# Antibody Fv variants against the antidote protein HigA

The target was the bacterial addiction module antidote protein HigA.

Target sequence: MKKIPNVHPGEILYEEFLLPMNITAYRLAKETKLNPTRISEIIHGKRGISADTALRFSKFFGNSVEFWMGIQDEYEIREERERISSELKEIKNYKELINA

Starting Fv, with heavy (HC) and light (LC) chains each numbered sequentially: VH: QVQLVQSGAEVKKPGSSVKVSCKASGGTSSNYAVNWVRQAPGQGLEWMGGIVTNTGVANYAQKFQGRVTITADKSTSTAYMELSSLRSEDTAVYYCARQSRDEPYSRTNMGVWGQGTTVTVSS VL: QSVLTQPPSASGTPGQRVTISCSGSSSEDIGVFVNWYQQLPGTAPKLLIYDRDYRPSGVPDRFSGSKSGTSASLAISGLQSEDEADYYCAAEGDDDDLLVFGGGIKLTVL

Computed backbone of the complex, before any changes:
Amino acid sequence: MKKIPNVHPGEILYEEFLLPMNITAYRLAKETKLNPTRISEIIHGKRGISADTALRFSKFFGNSVEFWMGIQDEYEIREERERISSELKEIKNYKELINA
Amino acid sequence: QVQLVQSGAEVKKPGSSVKVSCKASGGTSSNYAVNWVRQAPGQGLEWMGGIVTNTGVANYAQKFQGRVTITADKSTSTAYMELSSLRSEDTAVYYCARQSRDEPYSRTNMGVWGQGTTVTVSS
Amino acid sequence: QSVLTQPPSASGTPGQRVTISCSGSSSEDIGVFVNWYQQLPGTAPKLLIYDRDYRPSGVPDRFSGSKSGTSASLAISGLQSEDEADYYCAAEGDDDDLLVFGGGIKLTVL
Repeated sequence: MKKIPNVHPGEILYEEFLLPMNITAYRLAKETKLNPTRISEIIHGKRGISADTALRFSKFFGNSVEFWMGIQDEYEIREERERISSELKEIKNYKELINA
Repeated sequence: QVQLVQSGAEVKKPGSSVKVSCKASGGTSSNYAVNWVRQAPGQGLEWMGGIVTNTGVANYAQKFQGRVTITADKSTSTAYMELSSLRSEDTAVYYCARQSRDEPYSRTNMGVWGQGTTVTVSS
Repeated sequence: QSVLTQPPSASGTPGQRVTISCSGSSSEDIGVFVNWYQQLPGTAPKLLIYDRDYRPSGVPDRFSGSKSGTSASLAISGLQSEDEADYYCAAEGDDDDLLVFGGGIKLTVL
């Protein structure tokens, strides 16, 4: 059974915004006054969306800053859940400890 | 593996129009751009325009604005390029190309190319 | 009206490293979002490098891309006879021309 891939915020930026709006990554960098390298790294999944980037995207696209921060948080949580799943199974809920 | 298969060669008279088709098969991607690139004999590559298949939004190179129309039919996974008011200098091989599913997304990263369609414009 | 400039030809011998450049008109920073295409005689172009320095699956690592100032470079190390082809850079434009090709460079392997 194939696991559902975790979608990096850069893919959402491309699929949901740049492609449908007919905006190139180069133009996004210019309009948001971000370094083109940062935009390239976000799209390629090498860099996450910081608060600074989220504010600039929010202003340019007209959506909330919380949208950008939220998809970044969700991505990070899914990555970490997978990485530390074994350790998480060993951590007992507080109520399990005090009911003993 | 996505494959692009284009319609066959055409011979046209000056002043007429040509419409080339580009059918995608074997892929599962639903949101991509199809670009049209031509190459005259002995010459370089020339971008003509492209279309976002899900939205139908097309862009055209300034040189071809007003003569080229690019469309897509999602139900058949086919894109079309129509060039009107043909001249002898429009004699070229016309390619469709699109991004590969396996590369990070960019509308201009053309990892998959059709075989080319030769259009000859002669009196 | 972006224009990409490539030298018309280059040559090298097997085993050498060759570098091919691509520059925009004076005001464009094309180096970050440049693609490179190889075209063997009688065939459709093949994507070698995208977005400066990423290689598609199946392209040998002896092909590499880089940025030099506001321009792009394609390097071919360990040159082989099958590398004899035309090479095109392409970049995203700012206006109605979302994609612009360079004029191409014919690479001869001697």

All structures and binding outcomes here were estimated by computation, and none was measured.

Trial 1. Scored the HC Y105V and LC E28T/F33Y variant; predicted verdict: detrimental relative to the starting design, which remained the template (the best design so far). HC Tyr105 had hydrogen-bonded to target Glu11 and lain against Tyr14. LC Glu28 had hydrogen-bonded to target Tyr26, and LC Phe33 had covered target Ala25, Tyr26, Pro36 and Ser40. The variant could not be placed reliably, so the fate of these contacts was unknown.

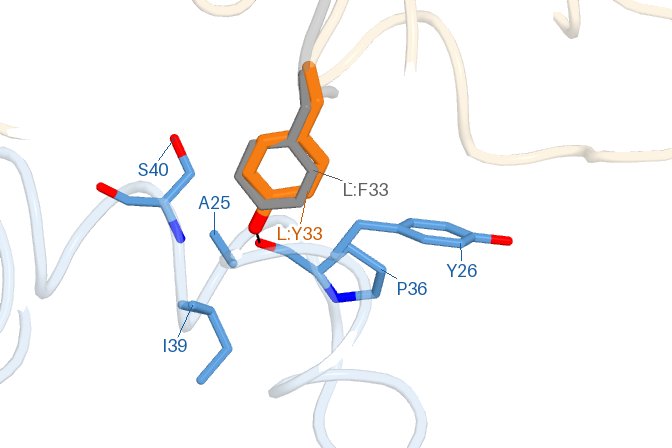
LC F33Y, with the old side chain in gray, the new one in orange, and target Ala25, Tyr26, Pro36, Ile39 and Ser40 in blue. Throughout, dashed lines are the polar contacts of just the one model drawn; the discussion ignores those that don't recur across predictions.

Trial 2. The LC Y50R/D94L variant was predicted to be a weaker binder than the template. LC Tyr50, a framework residue, had rested on target His44, while LC Asp94 had no stable partner. No dependable complex emerged, but trading an aromatic ring for a flexible cation may have suited the histidine poorly.

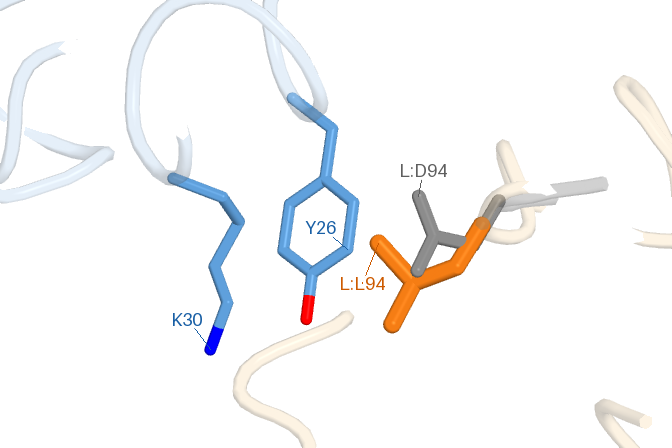
LC D94L near target Tyr26 and Lys30.

Trial 3. Carrying HC P104L and LC L98N, the binder was expected to bind about as well as the template, which was kept. HC Pro104 had only grazed target His44, and LC Leu98 target Asn22 and Thr24. Neither replacement held a contact, and new contacts from nearby HC residues to target Asn22 brought no net benefit.

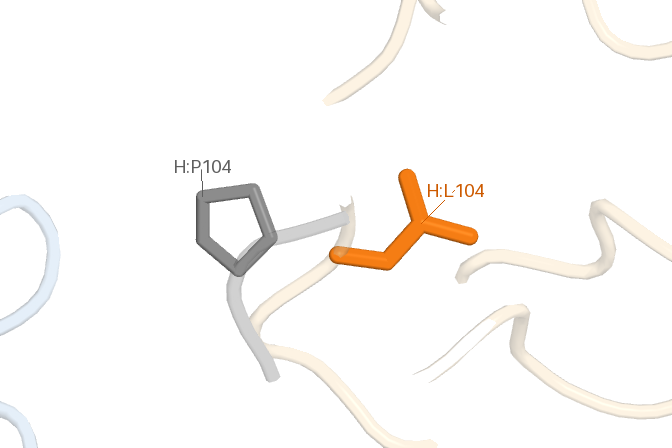
HC P104L, with the old binder laid onto the new pose and no target residue close enough to draw.

Trial 4. Scored the HC V57G/P104Y and LC G31L variant; predicted verdict: beneficial. In CDR-H3, HC Tyr104 now lay against Tyr14 and Glu15 on a target helix. HC Gly57 gave up the valine's contact with target Asn22, and LC Leu31 found no partner, although neighbouring LC Ile30 settled onto target Tyr26. The added aromatic surface was the likeliest contributor, but it was not tested alone. All three swaps entered the template.

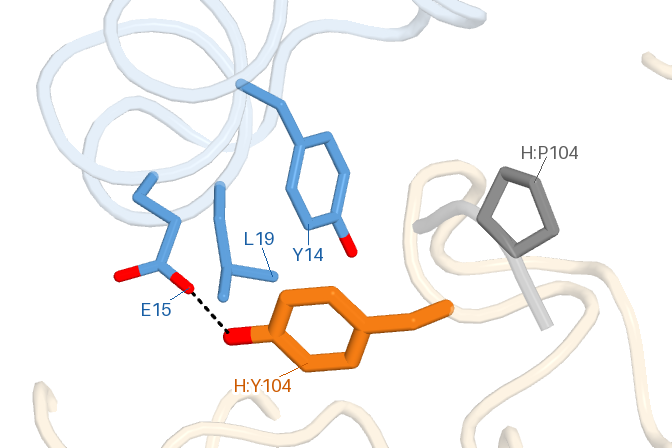
HC P104Y beside target Tyr14, Glu15 and Leu19, with the old binder laid onto the new pose.

Trial 5. The HC A33V/S106V and LC D94N variant was modelled as a much weaker binder than the template. In this template, LC Asp94 leaned on target Tyr26 and formed a salt bridge with Lys30; neutral asparagine did neither. Both HC valines stayed at the margin of the interface, like the residues they replaced, so the lost charge pair was a plausible cause.

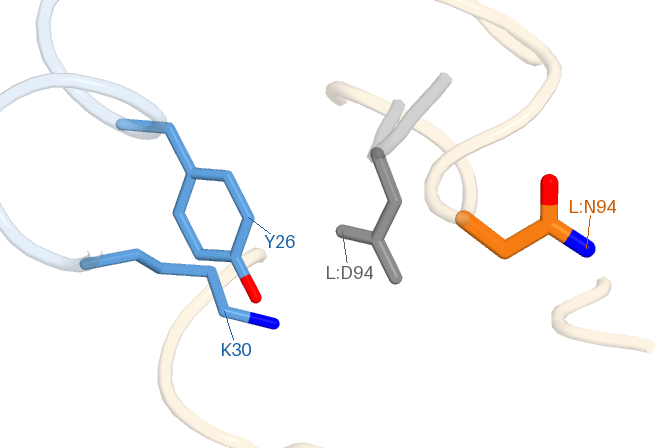
LC D94N with target Tyr26 and Lys30.

Trial 6. Carrying HC V52L and LC Y50S/R52H, the binder was predicted to be far weaker than the template. HC Val52 had sat against target Leu19 and LC Tyr50 against target His44, while LC Arg52 had brushed target Thr37. Serine probably could not replace the ring's surface, but the modelled complex was too uncertain to show this.

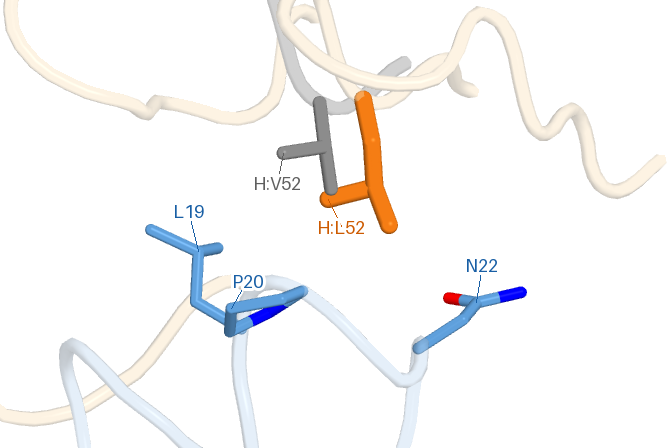
HC V52L near target Leu19, Pro20 and Asn22.

Trial 7. Scored the HC V52I/N54I/G111D variant; computed verdict: detrimental. HC Ile52 kept the contact with target Leu19 and added Asn22, while HC positions 54 and 111 had no lasting contact before or after. The contacts did not explain the decline.

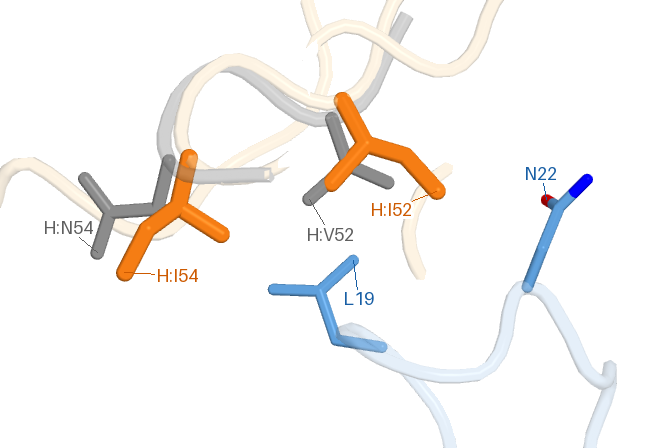
HC V52I/N54I with target Leu19 and Asn22.

Trial 8. The HC Y104N and LC R52N/D94G variant was predicted to bind far more weakly than the template. The swaps removed the HC ring that lay on target Tyr14 and Glu15, the LC carboxylate paired with target Lys30, and the LC arginine near target Thr37. With no trustworthy pose for the variant, blaming the lost ring and charge pair remained an inference.

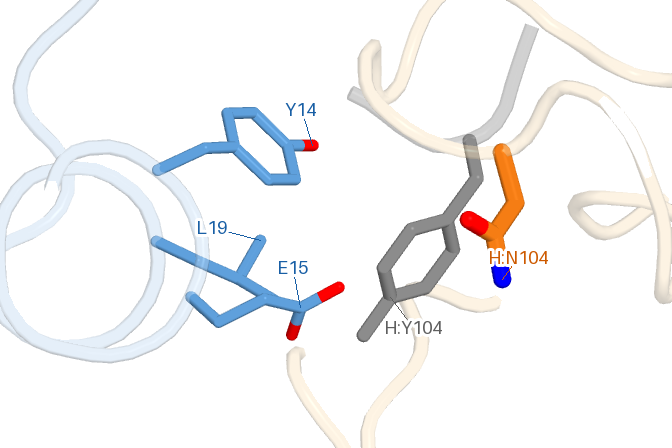
HC Y104N beside target Tyr14, Glu15 and Leu19.

Trial 9. Carrying HC S106N and LC D97E, the binder was expected to be stronger than the template, and both swaps were kept. HC Asn106 lightly touched target Ala25 as well as Tyr14, and LC Glu97, like the aspartate, had no steady partner. Adjacent LC Asp96 gained a salt bridge with target Arg27. That indirect gain may have outweighed the loss of HC Arg107's backbone hydrogen bond to target Tyr14 and LC Tyr54's contact with target Lys46.

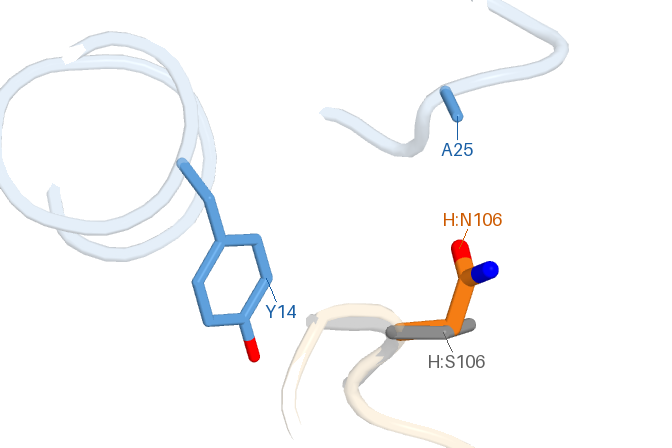
HC S106N with target Tyr14 and Ala25.

Trial 10. Scored the HC Y104E and LC V32I/E92R variant; predicted verdict: strongly detrimental. HC Tyr104 had packed and hydrogen-bonded with target Tyr14 and Glu15, LC Val32 had met target Pro36, and LC Glu92 had hydrogen-bonded to target Thr24. The new binding geometry was unresolved. Repulsion was a possible cause, with an acid introduced near target Glu15 and a base near target Arg27.

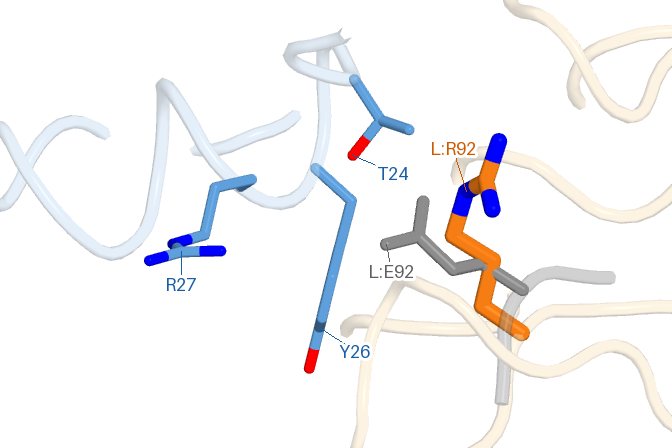
LC E92R near target Thr24, Tyr26 and Arg27.

Trial 11. The HC N106R and LC D29S/Y54S variant was computed to be a much weaker binder than the template. HC Arg106 pressed on target Ala25, but the small LC serines loosened the contact with target Pro36 at position 29 and lost target His44 at position 54. The salt bridge to target Arg27 also disappeared. These losses apparently exceeded the gains, which included a hydrogen bond from LC Glu92 to the backbone of target Tyr26.

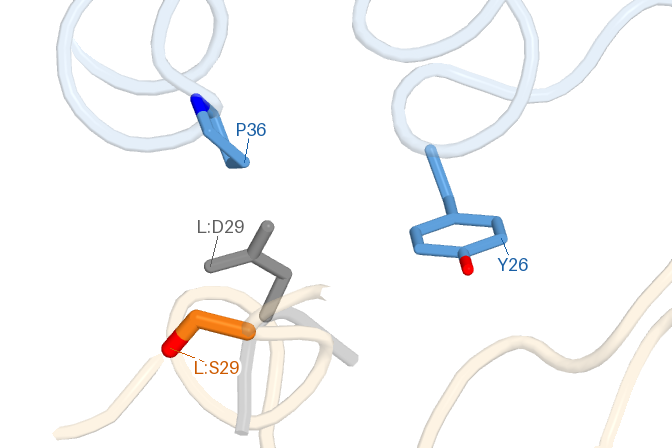
LC D29S with target Tyr26 and Pro36.

Trial 12. Carrying HC N31L/Y105F and LC V32L, the binder was predicted to be far weaker than the template. HC Phe105 preserved the ring's packing but lacked the hydroxyl for bonding to target Glu11. HC Leu31 met target Glu15 instead of Leu19, and LC Leu32 stayed on target Pro36. The bridge to target Arg27 was again lost, while the contacts given up in trial 9 returned. No single change clearly accounted for so large a drop.

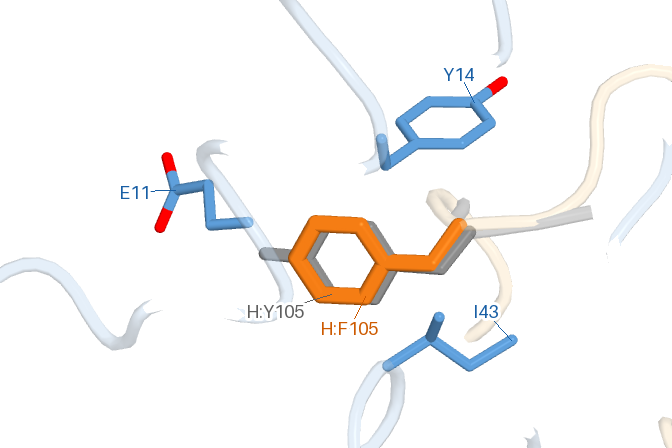
HC Y105F among target Glu11, Tyr14 and Ile43.

Trial 13. Scored the LC D29L/Y50L variant; computed verdict: strongly detrimental. The leucines retained the contacts with target Pro36 and His44, and LC Leu29 added target Tyr26. Some hydrogen bonds formed elsewhere, but HC Tyr104 lost its backbone bond to target Tyr14, and LC Asp96 its bridge to target Arg27. Extra hydrophobic contact seemed a poor exchange for these.

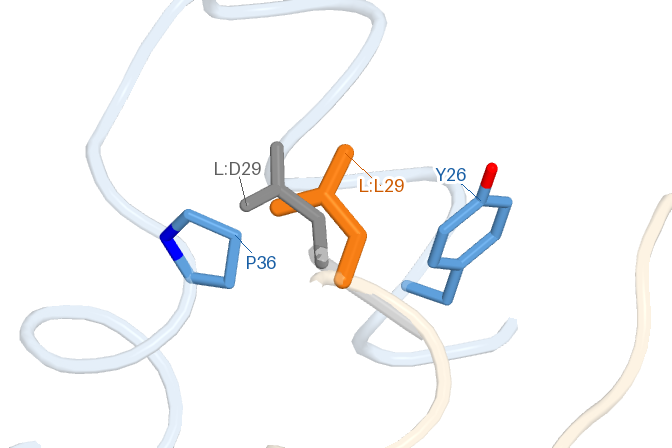
LC D29L beside target Tyr26 and Pro36.

Trial 14. The LC Y50G/D51E variant was modelled as a far weaker binder than the template. The longer LC Glu51 hydrogen-bonded to target Ser40 as well as His44, but glycine removed the ring that had lain on that histidine. HC Tyr104 also lost its hold on target Tyr14 and its hydrogen bond to Glu15, suggesting that the Fv had shifted at CDR-H3's expense.

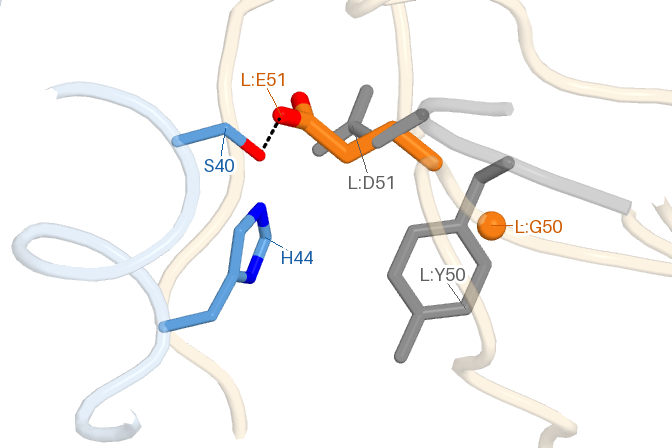
LC Y50G/D51E with target Ser40 and His44.

Trial 15. Carrying HC G50I/G57V/R107N, the binder was predicted to be stronger than the template and replaced it. HC Arg107 had lain on target Leu19 and hydrogen-bonded to Asn22. Asparagine did both and added hydrogen bonds to target Tyr14 and the Leu19 backbone, so a short amide able to both donate and accept seemed to suit this helix end. HC Ile50 and the restored Val57 skimmed the adjoining target loop, where HC Thr55 gained a bond to the backbone of Pro20. The improvement came even though HC Tyr105 lost its hydrogen bond to target Glu11.

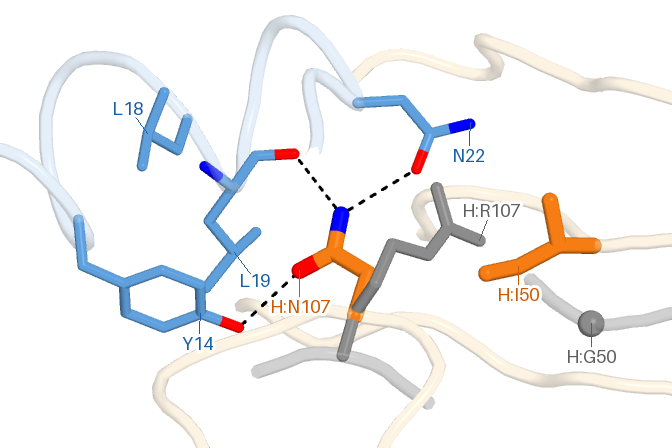
HC G50I/R107N with target Tyr14, Leu18, Leu19 and Asn22.

Trial 16. Scored the HC N107D and LC Y50N variant; predicted verdict: strongly detrimental. HC Asp107 kept only the hydrogen bond to target Tyr14, plausibly because a carboxylate cannot donate to a carbonyl such as that of target Leu19. LC Asn50 hydrogen-bonded to target His44 in place of ring packing. The bond to target Pro20, the packing on Glu15 and the bridge to Arg27 were lost too.

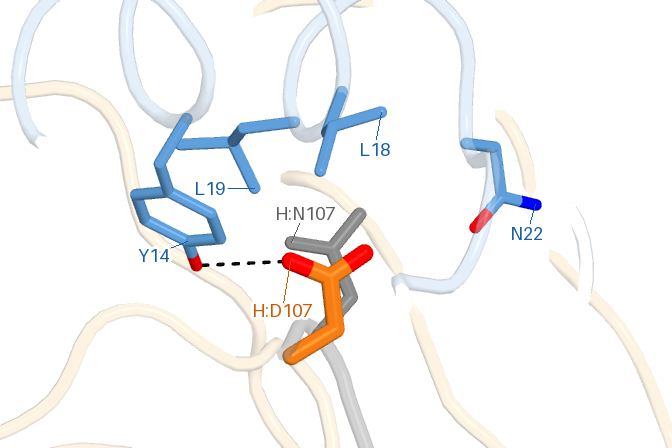
HC N107D among target Tyr14, Leu18, Leu19 and Asn22.

Trial 17. The HC Q99A/Y105L/N107F variant was expected to be a weaker binder than the template. HC Ala99 lost the hydrogen bond to target Tyr14, and HC Leu105 no longer reached target His44. HC Phe107 spread over target Tyr14, Leu19 and Asn22 to Thr24, but gave up the hydrogen bonds to Leu19 and Asn22. Broader packing apparently did not make up for the losses.

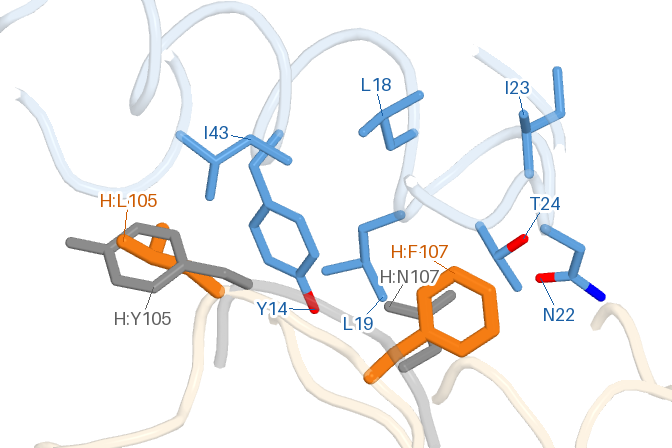
HC Y105L/N107F with target Tyr14, Leu19, Asn22, Ile23, Thr24 and Ile43.

Trial 18. Carrying HC Y32L and LC Y50N/Y54H, the binder was predicted to be weaker than the template. LC Asn50 scarcely reached target His44, and LC His54 kept that contact but lost the tyrosine's packing and hydrogen bond with target Lys46. HC position 32 remained at the edge of target Leu19, leaving the LC swaps as the likelier cause.

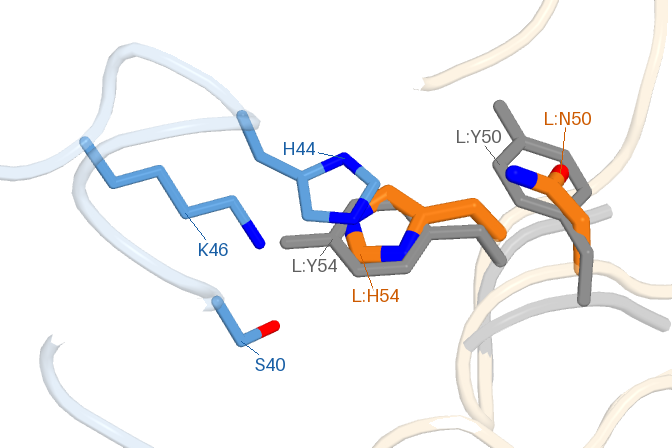
LC Y50N/Y54H near target Ser40, His44 and Lys46.

The best design overall came from trial 15 and was predicted to bind far better than the start. It carried HC G50I/P104Y/S106N/R107N and LC G31L/D97E, with HC position 57 back at its original valine.

Final sequence: VH: QVQLVQSGAEVKKPGSSVKVSCKASGGTSSNYAVNWVRQAPGQGLEWMGIIVTNTGVANYAQKFQGRVTITADKSTSTAYMELSSLRSEDTAVYYCARQSRDEYYNNTNMGVWGQGTTVTVSS VL: QSVLTQPPSASGTPGQRVTISCSGSSSEDILVFVNWYQQLPGTAPKLLIYDRDYRPSGVPDRFSGSKSGTSASLAISGLQSEDEADYYCAAEGDDDELLVFGGGIKLTVL

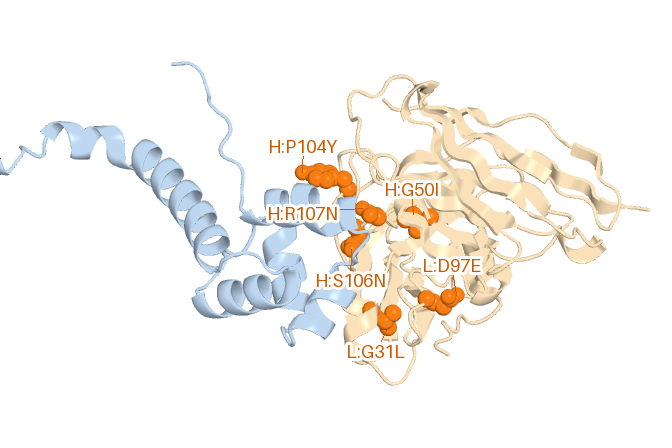
The whole final complex, with the target in pale blue, the binder in pale orange and the side chains that differ from the start as orange spheres.

Because swaps always came in groups, preferences at single positions were inferred. Along target Tyr14 to Asn22, the predictions favored tyrosines at HC 104 and 105 for packing, and neutral amides, HC Gln99 and Asn107, for hydrogen bonding. Compact HC Val52 and Thr55 met target Leu19 and Pro20. Around target Thr24 to Arg27 and Pro36, the favored set was nonpolar LC Val32 and Phe33 with acidic LC Asp29, Glu92 and Asp96. Target His44 and Lys46 were best served by aromatic LC Tyr50 and Tyr54, with LC Asp51 hydrogen-bonding to the histidine.

The predictions disfavored every variant that replaced LC Tyr50, HC Tyr104 or HC Tyr105. The same held for LC Asp94, although it was not among the final contacts. They also argued against a larger side chain at HC 52, an acid at HC 104 or 107, a base at LC 92, and extra hydrophobic contact gained at the cost of HC Asn107's hydrogen bonds or the salt bridge to target Arg27.